Nanobody variants against an Enterococcus PRD domain-containing protein

The target is a PRD domain-containing protein from Enterococcus: MIEKKLDILKESNVITEETKQFVLSVSKYLMEKQVIDSEEHLDMFLTHLAMADARQKKNEPVAGMDEMILSQIQNDEKLDQSKELWKELSQYSSTEFSADERWFVYMHIINILNKEN

The starting nanobody, numbered sequentially rather than by an antibody scheme: QVQLQESGGGLVQPGGSLRLSCAASGFTFSYYAMYWVRQAPEKGLEWVSTILYGGGFAYYKDSVKGRFTVSRDNAKNTLYLQMNSLKPEDAAQYYCAKGPGFDSFLRKGELGSLYRGQGTQVTVSS

Predicted structure:
Amino acid sequence: MIEKKLDILKESNVITEETKQFVLSVSKYLMEKQVIDSEEHLDMFLTHLAMADARQKKNEPVAGMDEMILSQIQNDEKLDQSKELWKELSQYSSTEFSADERWFVYMHIINILNKEN
Amino acid sequence: QVQLQESGGGLVQPGGSLRLSCAASGFTFSYYAMYWVRQAPEKGLEWVSTILYGGGFAYYKDSVKGRFTVSRDNAKNTLYLQMNSLKPEDAAQYYCAKGPGFDSFLRKGELGSLYRGQGTQVTVSS
């Protein structure tokens, strides 16, 4: 599922092969850790990562998260866990994500981690 | 095209409950984060709640946590807001709003520009 979407994005020059491999590595890691609550949630997260990595490679800044929503994430009990997971996942990328991009990543990870409820 | 229609507002006493609904059409509902926002007379637009795609995760303004519950039924293209323990300060026109794109989250400055319906009035009085 995700690999086919990534191929379409690559063929359309939206992402590079390097970005595709980054996202596939993240997908494999998350599946092996059994953190996935649904294929749809995984697909949405991986799609976000592909677009974010492409933005880093193109040096295209993203507007930061809305302040009210950001304040909720900053107080979420799973924020520290999401940052630790991102440390593991970011090792597959050749680029450093900006702080603004990382907050969106943390939100996605928190969403995935809340599958326990 | 894109249509959002809120319903379920009304007059309720303090401590009462209301359930708002938002019927969506003209876009693939399940791909979008959805929002509840509200506006009291002579006040700016205020964020109330966000529910992510798939319906498993939600955020709330601090003043409504524990009292309000957002939910969605993607098969029916419908967003809900269950409002319990209503207070006079909750009185407002309530709007549902569509997120800015696939899976995307609300960015700084985007709240007022989100597409939203005509709203439904919630009045809380004794």
């Amino acid at each position: 599922m995700i690999e086919k979407k990534l191929d379409i994005l690559k063929e359309s020059n939206v992402i590079t092969e390097e970005t595709k491999q980054f996202v596939l590595s993240v997908s494999k890691y998350l599946m092996e850790k059994q953190v996935i609550d649904s294929e749809e949630h995984l697909d949405m997260f991986l799609t976000h990562l592909a677009m974010a990595d492409a933005r880093q490679k193109k040096n295209e800044p993203v507007a930061g998260m809305d302040e009210m929503i950001l304040s909720q994430i900053q107080n979420d009990e799973k924020l520290d866990q999401s940052k630790e997971l991102w440390k593991e996942l970011s090792q597959y990328s050749s680029t450093e994500f900006s702080a603004d991009e990382r907050w969106f990543v943390y939100m996605h990870i928190i969403n995935i981690l809340n599958k326990e409820n | 095209q894109v249509q959002l229609q809120e319903s379920g507002g009304g007059l309720v006493q303090p401590g009462g409950s209301l359930r708002l609904s938002c019927a969506a059409s003209g876009f693939t509902f399940s791909y979008y984060a959805m929002y509840w926002v509200r506006q009291a007379p002579e006040k700016g637009l205020e964020w109330v709640s966000t529910i992510l795609y798939g319906g498993g995760f939600a955020y709330y303004k601090d003043s409504v946590k524990g009292r309000f519950t957002v939910s969605r039924d993607n098969a029916k293209n419908t967003l809900y807001l269950q409002m319990n323990s209503l207070k006079p300060e909750d009185a407002a026109q309530y709007y549902c709003a569509k997120g800015p794109g696939f899976d995307s989250f609300l960015r700084k400055g985007e709240l007022g520009s989100l597409y939203r319906g005509q709203g439904t009035q919630v009045t809380v009085s004794s």

All structures and outcomes here come from calculation, and none has been measured.

1. F105L+L106I alters the binder's CDR3, where F105 rests against target F104, M107 and H108, while L106 touches target I69 and forms a backbone hydrogen bond with D66. Predicted binding is about unchanged, and the starting design remains the reference, the best design so far. The mutant cannot be placed reliably on the target, so its contacts offer no explanation.

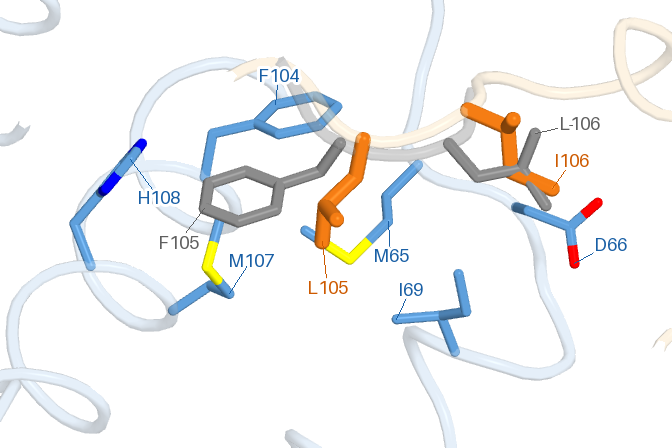
F105L+L106I near target D66, I69, F104, M107 and H108, with old side chains gray, new ones orange and target residues blue. Throughout, dashed lines are the polar contacts of just the one model drawn; the description keeps to bonds found in a majority of the models.

2. Y53N replaces a CDR2 tyrosine that lies against target H41, M44 and H108 and hydrogen-bonds to H108. The substitution is expected to hurt. No dependable pose emerges, but asparagine is probably too short to cover the same surface.

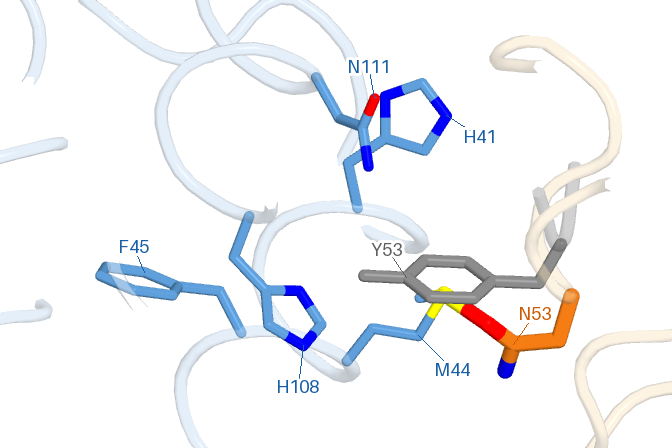
Y53N beside target H41, M44 and H108.

3. Y53F removes only the hydroxyl of the same tyrosine, the hydrogen-bond partner of target H108. The calculation disfavors this mutant. Its placement is also uncertain, though the two results together suggest that the ring and its hydroxyl are needed as a unit.

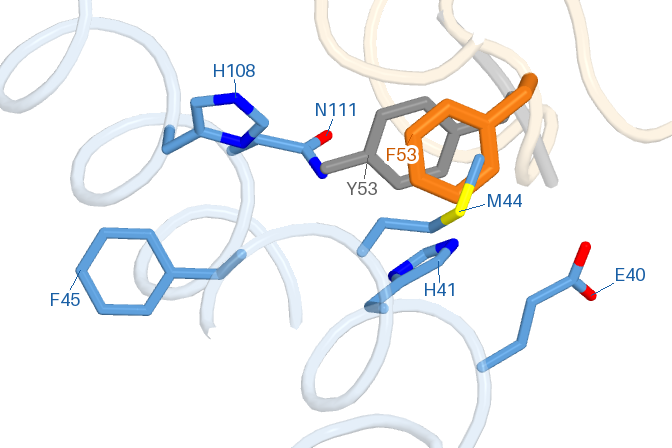
Y53F laid onto the earlier design's pose, near target H41, M44 and H108.

4. F57L changes a CDR2 residue that contacts target I110, N111 and N114. The mutant is expected to be a stronger binder and becomes the reference. Leucine keeps I110 and N111 but gives up N114. A smaller aliphatic group may sit more comfortably at this helix end, although the contacts alone do not explain the gain.

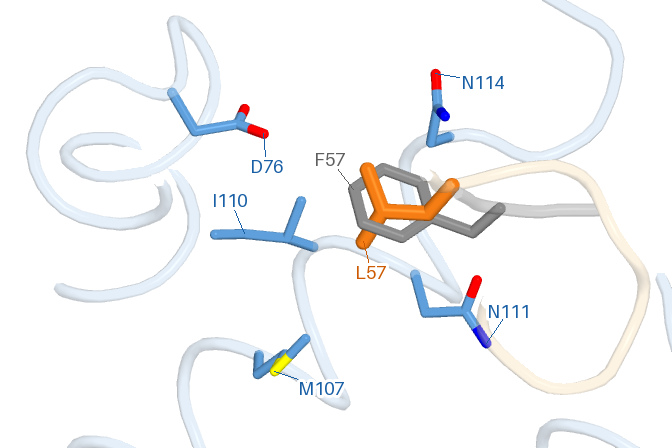
F57L with target I110, N111 and N114.

5. R107D reverses the charge of a CDR3 arginine that touches target V62, A63, G64 and F104, hydrogen-bonds to the A63 backbone and lies near the positive R55. It is predicted to impair binding severely. The model finds no reliable pose. An acid might seem a better neighbor for target R55, but the reach of arginine probably matters more than the repulsion.

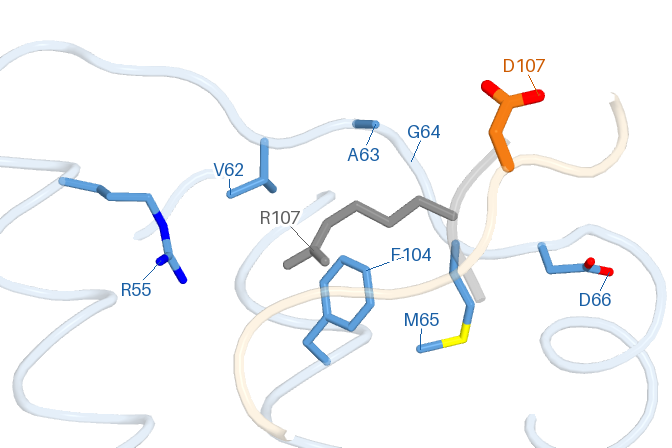
R107D among target R55, V62, A63, G64 and F104.

6. F102I puts a branched side chain in place of a CDR3 ring that leans on target T47. The calculation shows little difference, and the reference stands. Isoleucine also reaches T47, so this contact does not appear to require an aromatic group.

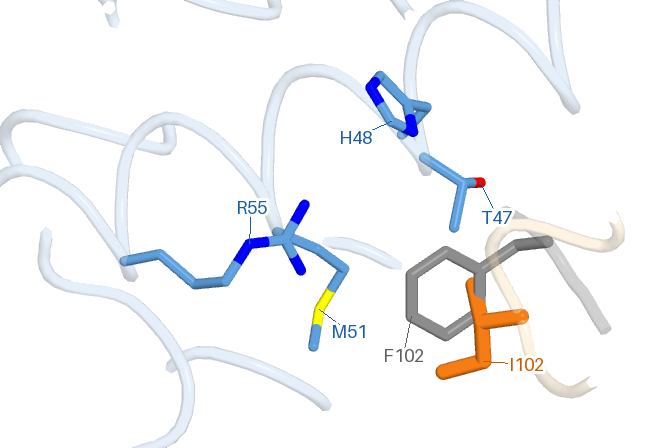
F102I near target T47, H48 and M51.

7. R107P replaces the arginine lying along target V62 to G64 and F104. A weaker binder is expected. Proline makes no lasting target contact. Binder F105 gains target R55 and V62, but the hydrogen bonds from binder D62 to target Q72 and from binder D103 to target H48 disappear. Proline may both vacate the site and distort the loop.

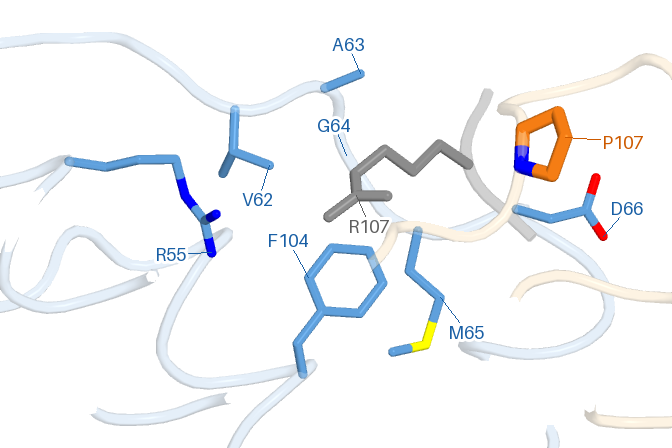
R107P beside target V62, A63, G64 and F104.

8. G56T+L106H changes a CDR2 glycine that grazes target N114 and the CDR3 leucine that meets target D66 and I69. The pair is disfavored by the calculation. Threonine hydrogen-bonds to target N111 and touches E116, while histidine stays beside target D66 but loses the backbone bond and I69. Those losses are a plausible cause, though neither substitution is tested alone.

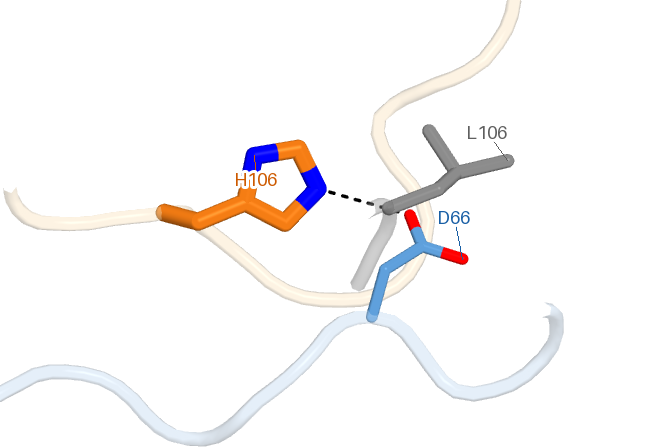
L106H and target D66, with the old binder laid onto the new pose.

9. F102M exchanges the ring against target T47 for a flexible chain. It is expected neither to help nor to hurt appreciably, and is not kept. Methionine leaves T47 and only brushes target M44, which suggests that the T47 contact contributes little in this reference.

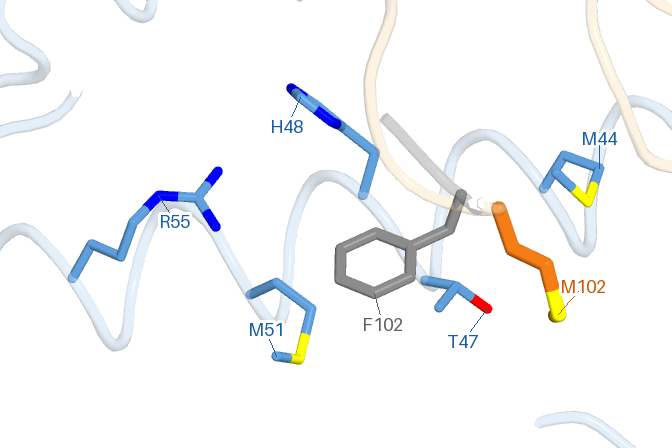
F102M with target M44, T47, H48 and M51.

10. Y31E places an acid in CDR1, where tyrosine rests on target M44. It is predicted to improve binding greatly, and the reference now carries Y31E+F57L. Glutamate sits near the similarly charged target E40, while elsewhere binder Y59 gains contact with target D76. These contacts do not account for so large a gain.

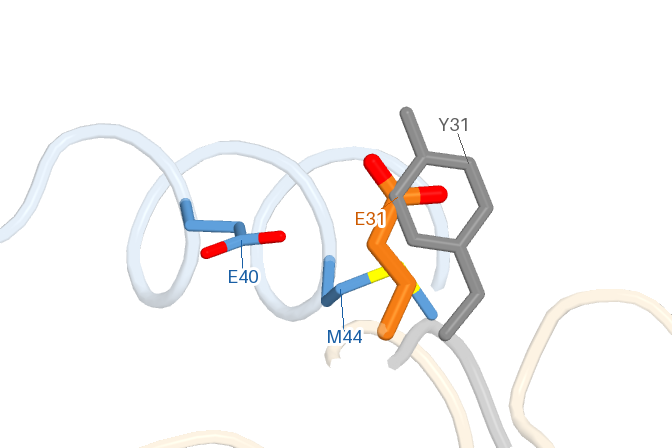
Y31E beside target E40 and M44.

11. G99A+F102I changes two CDR3 residues, a glycine with no persistent target contact and the phenylalanine against target T47. Together they are expected to hurt. Alanine makes no steady contact and isoleucine keeps T47. Binder D103 gains a salt bridge to target R55, but binder W47, Y59 and R107 lose target Q72, D76 and G64, respectively. F102I was neutral on an earlier reference, so the cost may come from alanine or from the combination.

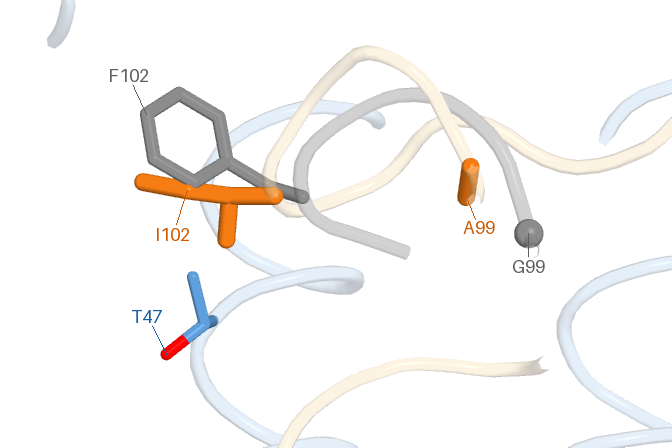
G99A+F102I with target T47.

12. F105Y adds a hydroxyl to the CDR3 ring seated against target F104, M107 and H108. This mutant is expected to be a weaker binder. Tyrosine keeps those neighbors and hydrogen-bonds to H108, but binder D103 no longer nestles against target H48, nor binder R107 against target G64. Accommodating the hydroxyl may cost the loop more than the new bond returns.

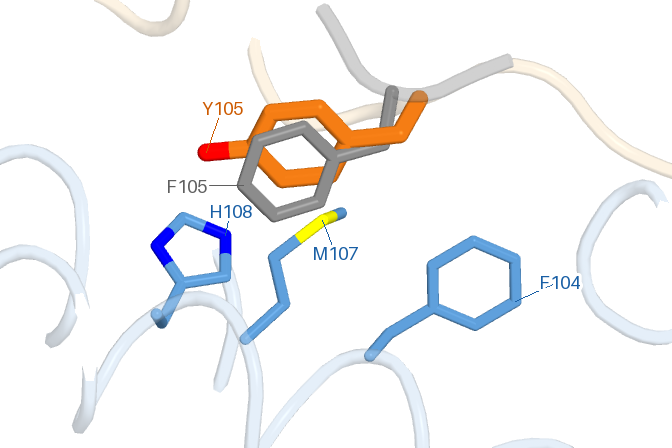
F105Y against target F104, M107 and H108.

13. R107Y replaces the arginine, which in this reference touches target A63, G64 and F104 near R55. The substitution is predicted to impair binding. Tyrosine removes the charge repulsion and contacts target V62, A63 and F104, but not G64. Taken with aspartate and proline, it suggests that the site prefers a long, flexible side chain and that bulk alone is insufficient.

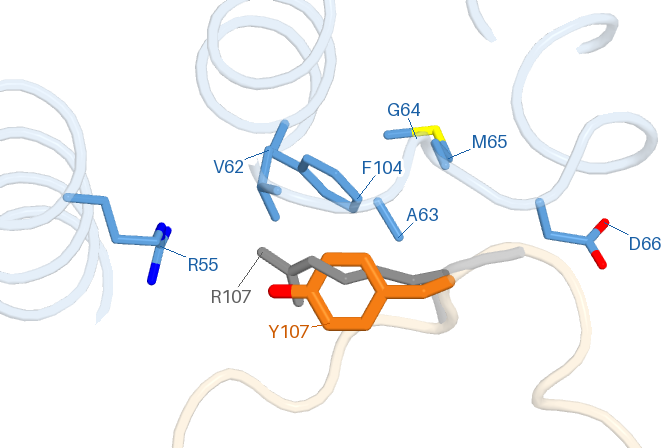
R107Y among target R55, V62, A63, G64 and F104.

14. Y59K+L106T alters a CDR2 tyrosine that touches target Q72 and I73 and hydrogen-bonds to D76, along with the leucine at target D66 and I69. The calculation strongly disfavors the pair. Lysine forms a salt bridge with D76 but loses I73, and threonine only skims target G64 to D66, without the backbone bond. The binder shifts, and its framework residues D62 and K65 lose their hydrogen bonds to target Q72. Reduced hydrophobic contact may be responsible, but the effect cannot be assigned to either substitution.

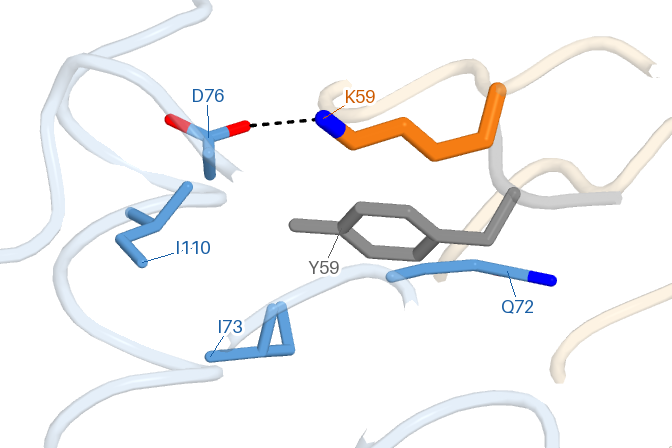
Y59K near target Q72, I73 and D76.

15. G99A+E110I changes two CDR3 residues, neither in steady contact with the target. The pair is favored by the calculation, and both substitutions enter the reference. The new side chains also lack steady contacts, yet binder Y53 gains target H48, and binder Y59 trades target D76 for I69 and M107. An indirect effect on loop shape is plausible. G99A also appeared in the disfavored mutant 11 and E110I is never tested alone, so neither can take the credit.

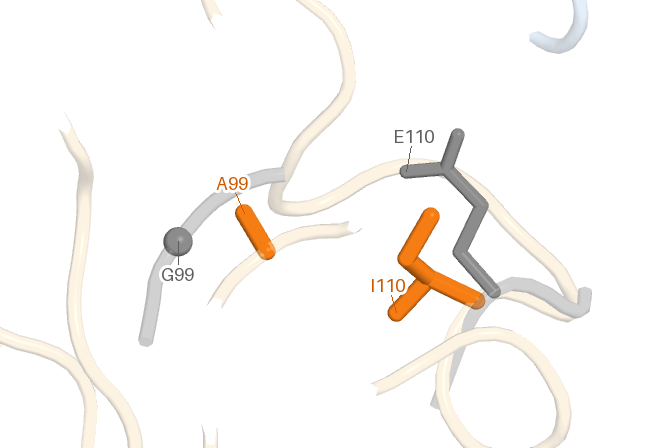
G99A+E110I, with no target residue close enough to be drawn.

16. D103S removes a CDR3 carboxylate that forms a salt bridge with target R55, hydrogen-bonds to H48 and touches M51. A much weaker binder is expected. Serine retains only a glancing contact with H48, and binder F102 loses target M51. The likely reason is that a short, neutral side chain cannot engage H48 and R55 together.

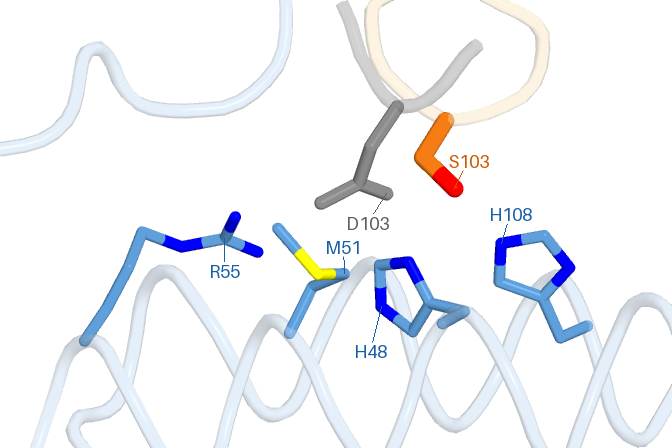
D103S with target H48, M51 and R55.

17. L106W enlarges the CDR3 leucine, which now touches target I69 and M107 while its backbone bonds to that of D66. The change is expected to hurt. Tryptophan preserves the backbone bond and I69 but loses M107, and binder R107 loses its hydrogen bond to target A63. Despite some gains elsewhere, the large ring probably fits this site less well than leucine.

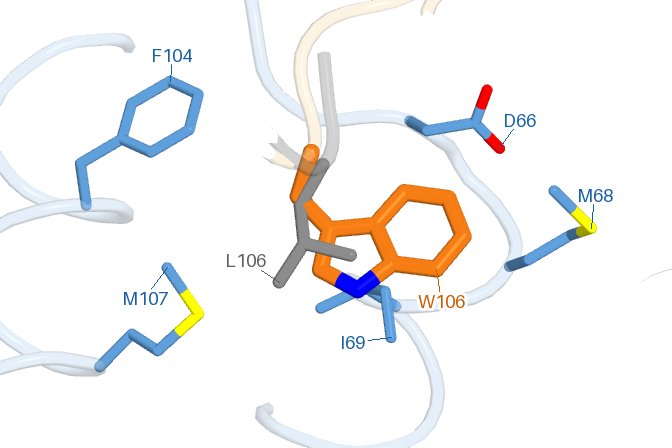
L106W near target D66, M68, I69 and M107.

The best design overall is mutant 15, which carries Y31E+F57L+G99A+E110I. It is expected to be a far stronger binder than the start, and its interface is modelled with confidence.

Its sequence is: QVQLQESGGGLVQPGGSLRLSCAASGFTFSEYAMYWVRQAPEKGLEWVSTILYGGGLAYYKDSVKGRFTVSRDNAKNTLYLQMNSLKPEDAAQYYCAKAPGFDSFLRKGILGSLYRGQGTQVTVSS

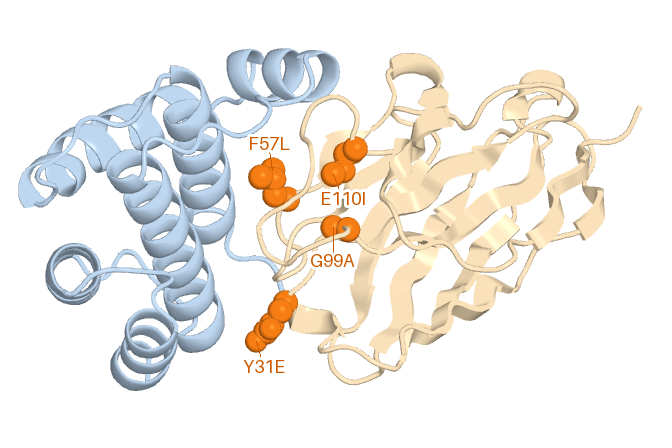
The whole final complex, with the target pale blue, the binder pale orange and the side chains of Y31E+F57L+G99A+E110I as orange spheres.

The predictions favor an interface carried by CDR3 and CDR2. In CDR3 they prefer aspartate at 103 for target H48 and R55, phenylalanine over tyrosine at 105 for target M107 and H108, a medium-sized hydrophobic residue such as leucine at 106 for target I69, and arginine at 107 along target V62, A63 and F104. The backbones of binder L106 and K108 pair with target D66 and G64. In CDR2 they prefer tyrosine at 53, hydrogen-bonded to target H108, and leucine over phenylalanine at 57. Binder Y59 and framework W47 cover the target helix that bears M68, I69 and I73.

At the edge of the site, the calculation strongly favors glutamate over tyrosine at binder position 31, where the final model shows a salt bridge to target K5. Binder A99 and I110 are favored as a pair, and position 102 tolerates isoleucine or methionine as single substitutions. The predictions argue against removing the binder's Y53 hydroxyl or D103 charge, putting tryptophan at 106, or replacing R107, especially with aspartate, merely because a positive target residue lies nearby.